Fitting a minibinder to a TerB family protein

A greasy patch bordered by charges poses an awkward chemical problem: a binder has to cover the oily side chains without stranding the polar ones. This site, on a TerB family tellurite resistance protein from Sodaliphilus pleomorphus, mixed leucine, valine and phenylalanine with arginines and acids. All structures and binding effects here are model predictions, not experimental findings.

Target sequence: MIDSNLFNSHEKAVVVSLLIEMANVDDNVAFEELVTTNNIFARLGIDRDTFETGRALDTKYAIEAVKAMTDEQKIVLGKLLVEVIDADDKVTHAELALLNHICRQSGIDVILNKKEEKSPTEKSEKTRK

Starting binder: QKIRLIIAMIKAILKLKKRLKNIVDKGKGADDLFLVFFVSFNEFTEVVKNFKVDPGEKKRAIKRLEKEFKKEFKSFERELRRRRRRRRR

This is the structural model for those sequences.
Amino acid sequence: MIDSNLFNSHEKAVVVSLLIEMANVDDNVAFEELVTTNNIFARLGIDRDTFETGRALDTKYAIEAVKAMTDEQKIVLGKLLVEVIDADDKVTHAELALLNHICRQSGIDVILNKKEEKSPTEKSEKTRK
Amino acid sequence: QKIRLIIAMIKAILKLKKRLKNIVDKGKGADDLFLVFFVSFNEFTEVVKNFKVDPGEKKRAIKRLEKEFKKEFKSFERELRRRRRRRRR
Repeated sequence: MIDSNLFNSHEKAVVVSLLIEMANVDDNVAFEELVTTNNIFARLGIDRDTFETGRALDTKYAIEAVKAMTDEQKIVLGKLLVEVIDADDKVTHAELALLNHICRQSGIDVILNKKEEKSPTEKSEKTRK
Repeated sequence: QKIRLIIAMIKAILKLKKRLKNIVDKGKGADDLFLVFFVSFNEFTEVVKNFKVDPGEKKRAIKRLEKEFKKEFKSFERELRRRRRRRRR
């Protein structure tokens, strides 16, 4: 469970802005994205004023604000972005492009790449049956 | 206490239905969907916050509400597709 104090009120608005932008990137919002984003907002303790502030934030400003976040905050935010994209098991090109843009511009990409490792499933062991 | 929870869920579902219809009627964008669902879930959780039911029952109620909200969202999507077809004709 995410600590609702991990982000201050302004940072919560930044998170709202980026998650909505991610979920809304192709104007075809899946229900699973709506539920996932709302569950995230509840876990972060986001109230209506913070939600409305974040909804109105410029995406470029929100990305700049992420640069100033701690490594822990960036890791959590990266996981939240992936959680939204993966909500309906359908990942679009537009979603991947926006995710890459946000992560590269904000510095999240550096942290997530450190945790990436190649899956051995690509080179599966011998199958006898 | 379970009856109060069921009544609260029914009220939340009816309110969501009206809010989604308003989006359809006024041609509001997808940003308004996030506001509608945020308000709808928060109103339910605030209403049931003080109910004397165990936390497990509250969690199950939230999950059940999500399933009912999904049904309303699918109805909303069908209505949007019908309006797009009518505008082409």

The 89-residue binder met the target with its second and third helices. Each mutant was built on, and compared with, the best design so far, called the reference. Mutations always belong to the binder, and the residues they touch to the target.

The first mutant combined F41V and E77Q. Binder F41, in helix 2, had rested on target N38, while E77, in helix 3, grazed V29. The predicted verdict was affinity-reducing. No reliable pose emerged, so the contacts could not explain why.

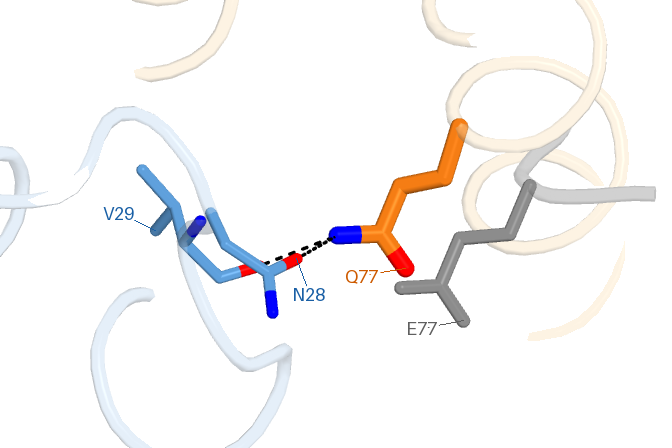
E77Q near target N28 and V29, with the old side chain gray, the new one orange and target residues blue. Dashes in these pictures mark polar contacts in a single prediction; the text follows the consensus of the predictions, so the two can differ.

Next came L35M, F38Y and F73T. Binder L35 had lain against F51 and R55, F38 against the target's F41, I46, D47, R48 and F51, and F73 against A30, F31 and L34. With these mutations, predicted binding fell sharply. The pose was uncertain, though disturbing several hydrophobic contacts together may have been costly.

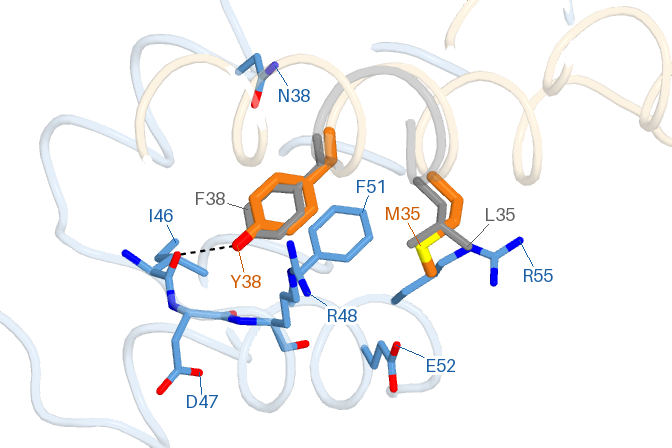
F38Y and L35M with target I46, R48, F51 and R55.

A30I, F34L and L35R changed helix 2, where A30 had brushed N24 and V29, F34 had covered I20, A23, N24, V29 and L34, and L35 had met F51 and R55. Under this set, modelled affinity went down. There was no dependable pose, but an arginine beside the target's R55 could have been repelled.

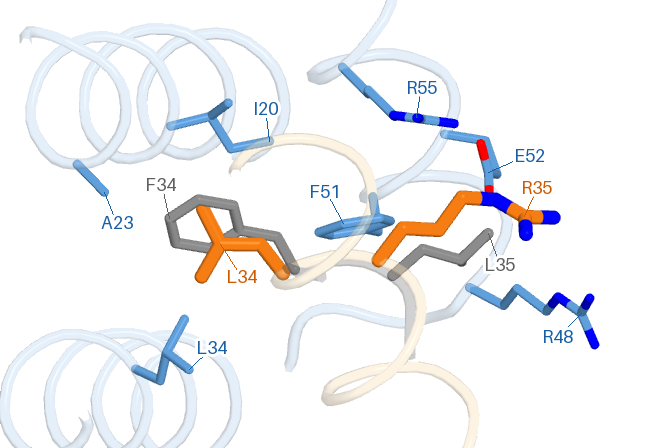
F34L and L35R with target I20, L34, F51 and R55.

A30V and V39D replaced residues that barely reached the target, A30 near N24 and V29, and V39 near R48. Applied to the reference, the pair favored predicted binding, and both were kept. V30 settled against V29 and D39 formed a salt bridge with R48. Either or both could account for the gain.

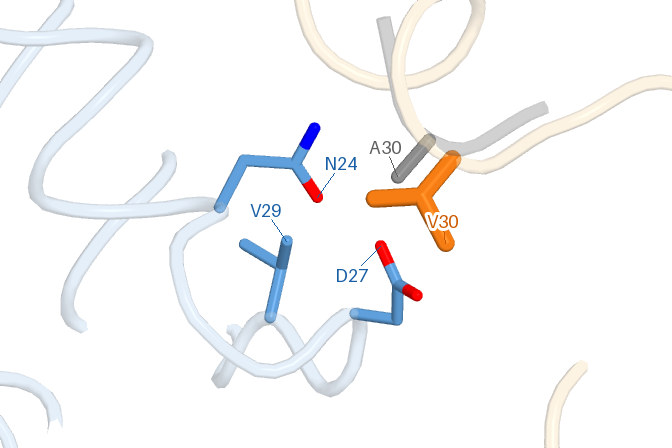
A30V beside target N24, D27 and V29.

F38S and E66A followed. Binder F38 had sat among the target's F41, D47, R48 and F51, while E66 skimmed F31 and V35. I'd call this a heavy loser for predicted binding. No trustworthy pose remained, but serine presumably could not fill the ring's space.

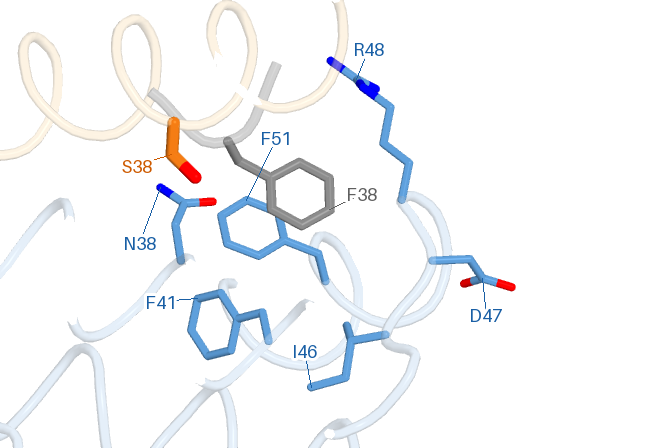
F38S, laid onto the earlier pose, with target F41, R48 and F51.

Another mutant carried D31S, F34V and D39E. Binder D31 had hydrogen-bonded to N24, F34 had contacted I20, A23, V29 and L34, and D39 had paired with R48. The computed effect was affinity-reducing. S31 made a backbone hydrogen bond with R55 and E39 kept the salt bridge, but V34 reached only F51, and binder F38 left R48. Valine may have been too small.

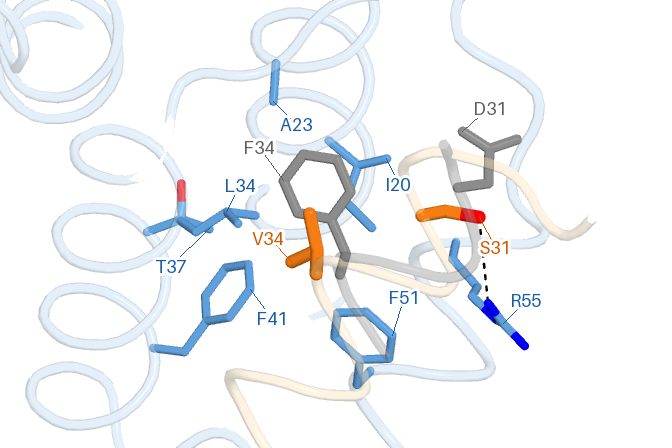
F34V and D31S with target I20, L34, F51 and R55.

D31H and K70I altered the binder's hydrogen bond to N24 and a helix 3 lysine that lay across F31 and paired with E32. When both were made, predicted binding dropped steeply. The pose was unresolved; isoleucine cannot form that salt bridge, but the histidine may also have mattered.

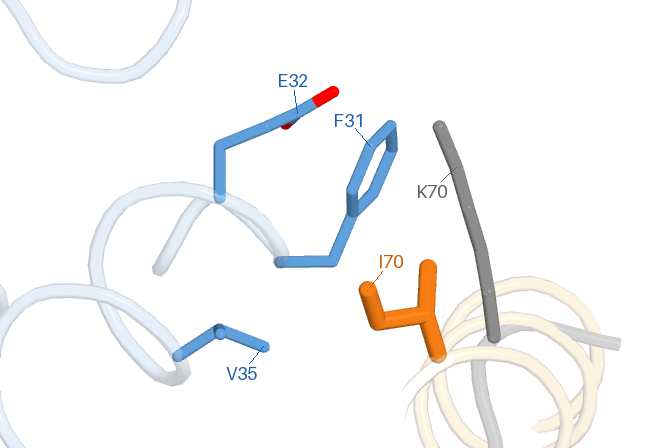
K70I beside target F31, E32 and V35.

D31Y, L33I and F37Y came together. Binder D31 had bonded to N24, L33 had grazed L34, and F37 had leaned on F31 and L34. Under these mutations, expected affinity declined. Y31 met I20, F51 and R55, I33 packed against L34, and Y37 added V35 and N38. However, binder F38 lost F51 and binder F41 lost N38, so the bulky Y31 may have shifted the helix.

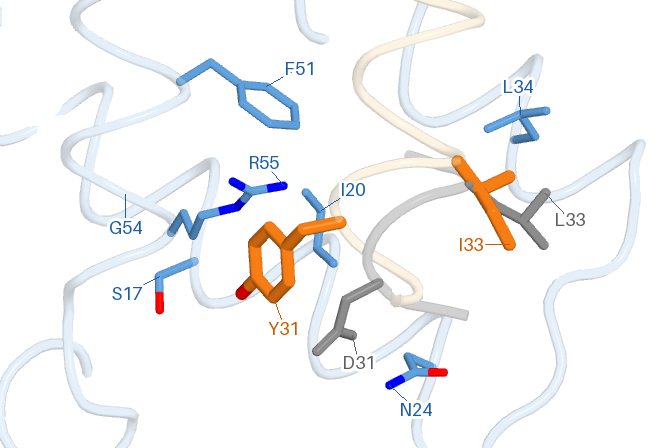
D31Y and L33I with target I20, N24, L34, F51 and R55.

F34S, F37M and F69M replaced binder rings: F34 on I20, A23, V29 and L34, F37 on F31 and L34, and F69 on F31. Applied to the reference, they disfavored modelled binding. Both methionines kept their partners, while S34 held only I20, making it the likeliest cause.

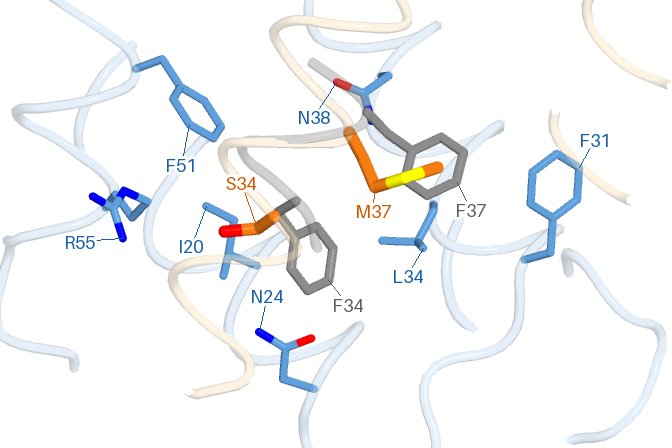
F34S and F37M with target I20, F31 and L34.

I13A changed a helix 1 residue with no lasting target contact, and F34I the ring on I20, A23, V29 and L34. I'd call the pair a predicted winner, and it became the reference. A13 still made no contact, I34 engaged I20, L34 and F51, and binder L35 gained R48. A better fit at 34 seemed plausible, although I13A might have contributed indirectly.

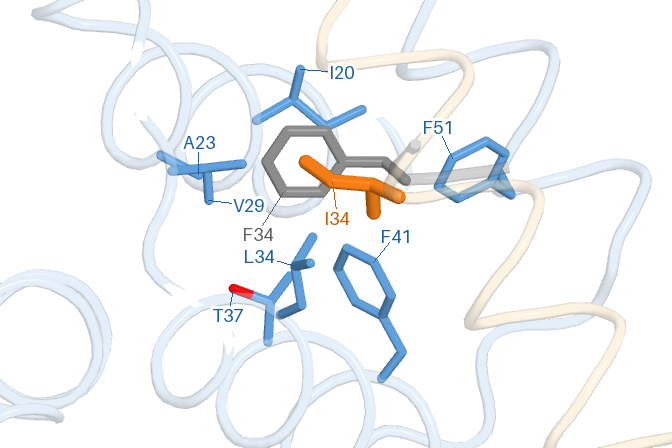
F34I with target I20, L34 and F51.

D32Q and L33E changed the binder's salt bridge to R55 and a leucine resting on L34. The prediction was strongly affinity-reducing. Q32 hardly reached R55, E33 turned to V29, and binder F38 lost I46 and D47, despite new contacts from V30 and F37. Removing a charge pair while placing an acid on a greasy surface probably explained it.

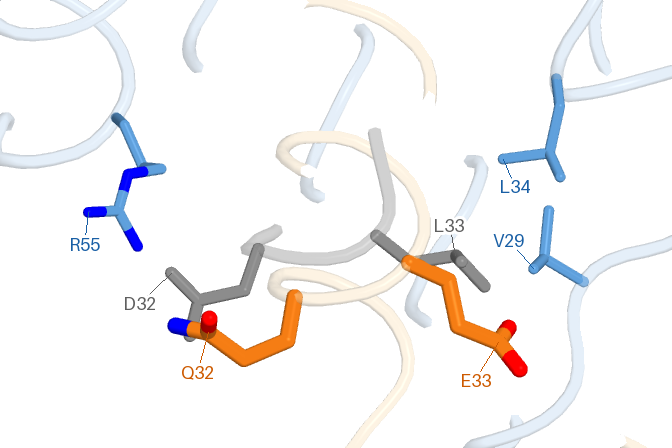
L33E and D32Q with target V29, L34 and R55.

L16Y, D31A and L80R came next. Binder L16 and L80, in helices 1 and 3, had no steady contacts, and D31 by then paired with R55. With these made, predicted binding went up, and all were carried forward. Y16 brushed F31 and L34, and A31 brushed I20, F51 and R55. R80 made a salt bridge and a hydrogen bond to the backbone of loop residue D27, perhaps outweighing the lost pairing.

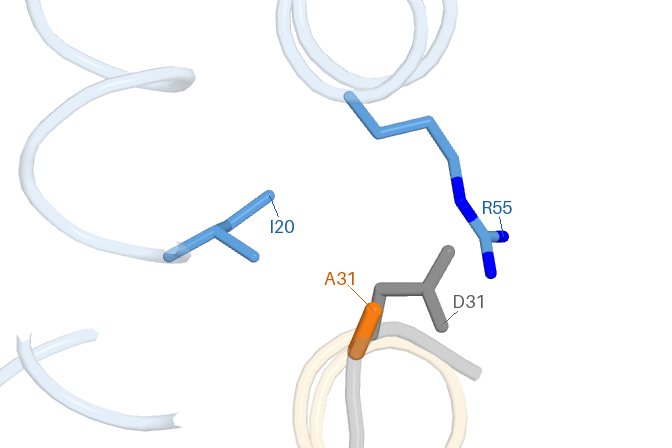
D31A beside target I20 and R55.

L33I, I34M and F37Y revisited helix 2. Binder L33 had skimmed V29 and L34, I34 had touched I20, L34 and F51, and F37 had covered F31, L34, V35 and N38. Under this trio, computed affinity rose, giving a new reference. I33 packed against V29 and L34, Y37 kept the same partners, and M34 additionally reached A23, T37 and the target's F41. Binder R84 also bonded to D27 and N28. Methionine's flexible reach may have helped, though it was never tested alone. L33I and F37Y had fared worse alongside D31Y, so context evidently mattered.

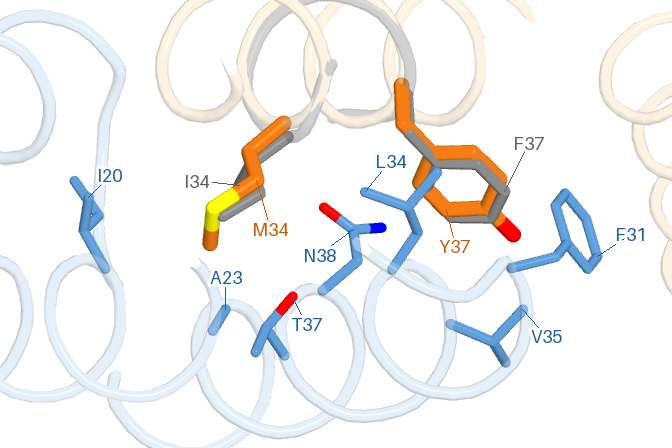
I34M and F37Y with target I20, A23, F31, L34 and T37.

S40A and P55K, in helices 2 and 3, replaced residues without steady target contact. Applied to the reference, they were about neutral for predicted binding and were not kept. Neither new residue engaged the target, which probably explained the result, although binder F38 regained I46.

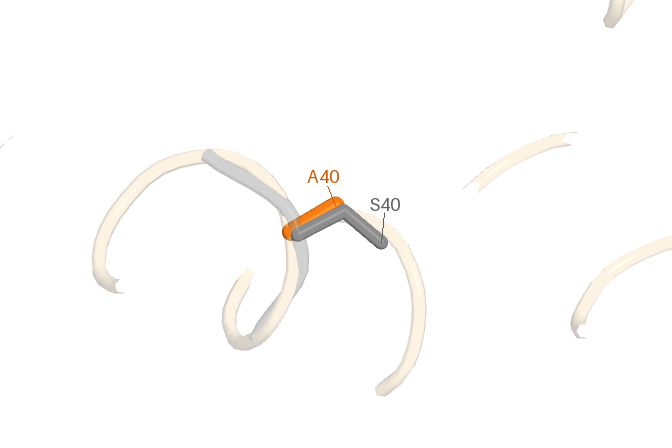
S40A, with no target residue close enough to draw.

Q1N and A8F changed positions with no stable contact, and F69M the ring against target F31. I'd call them neutral for modelled binding, and the reference stood. N1 and F8 stayed clear and M69 still met F31, suggesting that methionine could stand in there.

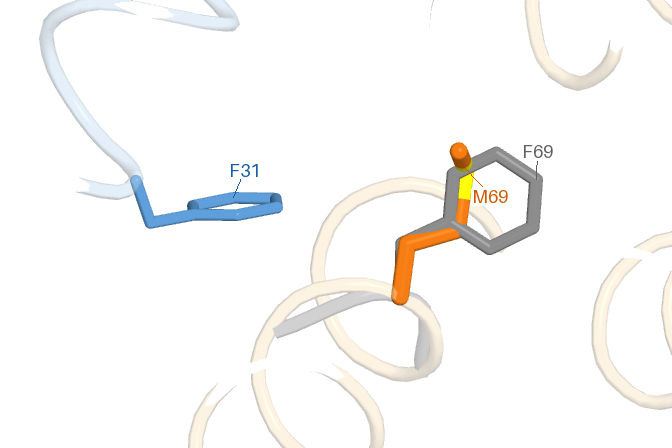
F69M beside target F31.

V30H and F73Y altered a valine nestled against N24, D27, N28 and V29, and a ring on V29, F31 and L34. The predicted effect was affinity-reducing. H30 hydrogen-bonded to N24 and the D27 backbone, and Y73 to the V29 backbone. But binder I33 lost V29, M34 lost target F41, and R84 lost N28. The new bonds apparently did not repay the disturbed fit.

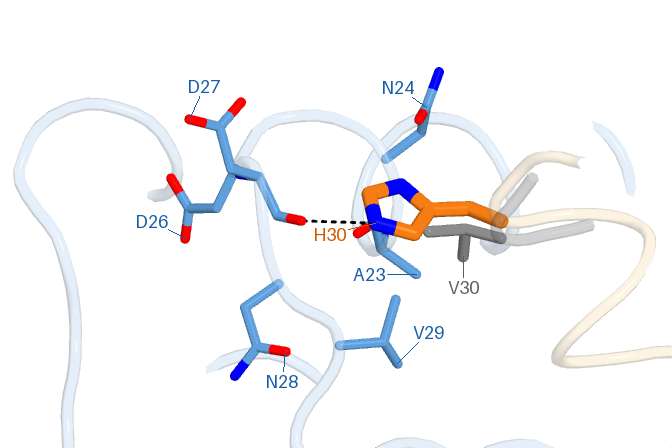
V30H with target N24, D27, N28 and V29.

M34R, L35I and F41H replaced the methionine among I20, A23, L34, T37, F41 and F51, the leucine on R48 and F51, and a ring grazing N38. With these mutations, predicted binding plunged. No credible pose was found, but burying arginine in a hydrophobic pocket was a likely penalty.

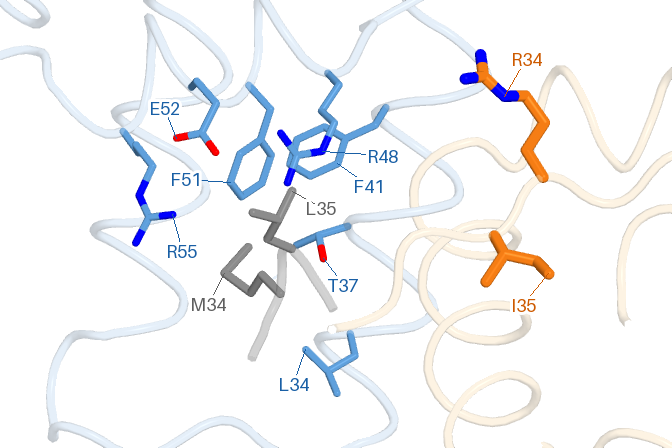
M34R and L35I, laid onto the earlier pose, with target L34, F41, R48 and F51.

The best design overall carried I13A, L16Y, A30V, D31A, L33I, F34M, F37Y, V39D and L80R. It had a confidently modelled interface and was predicted to bind far better than the start.

Final binder: QKIRLIIAMIKAALKYKKRLKNIVDKGKGVADIMLVYFDSFNEFTEVVKNFKVDPGEKKRAIKRLEKEFKKEFKSFERERRRRRRRRRR

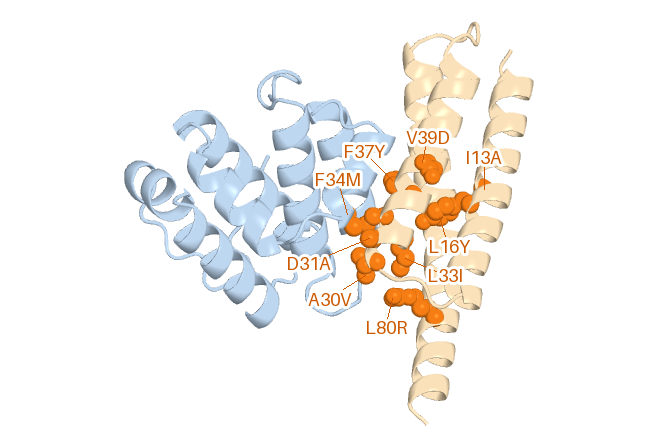
The final complex, target pale blue and binder pale orange, with changed side chains as orange spheres.

The predictions favored a hydrophobic center on binder helix 2: methionine at 34 reaching toward target I20 and F51, valine at 30, isoleucine at 33, leucine at 35, and aromatics at 37 and 38. On helix 3, F73 and either phenylalanine or methionine at 69 covered target F31. Around that center they favored complementary charges, with binder D32 facing R55, D39 facing R48, K70 facing E32, and R80 and R84 reaching the D27 loop. Since mutations came in groups, individual preferences remained inferences. On that evidence, the things to avoid were small or charged residues at 34, serine at 38, an acid at 33, bulk at 31, and giving up the salt bridges at 32 and 70.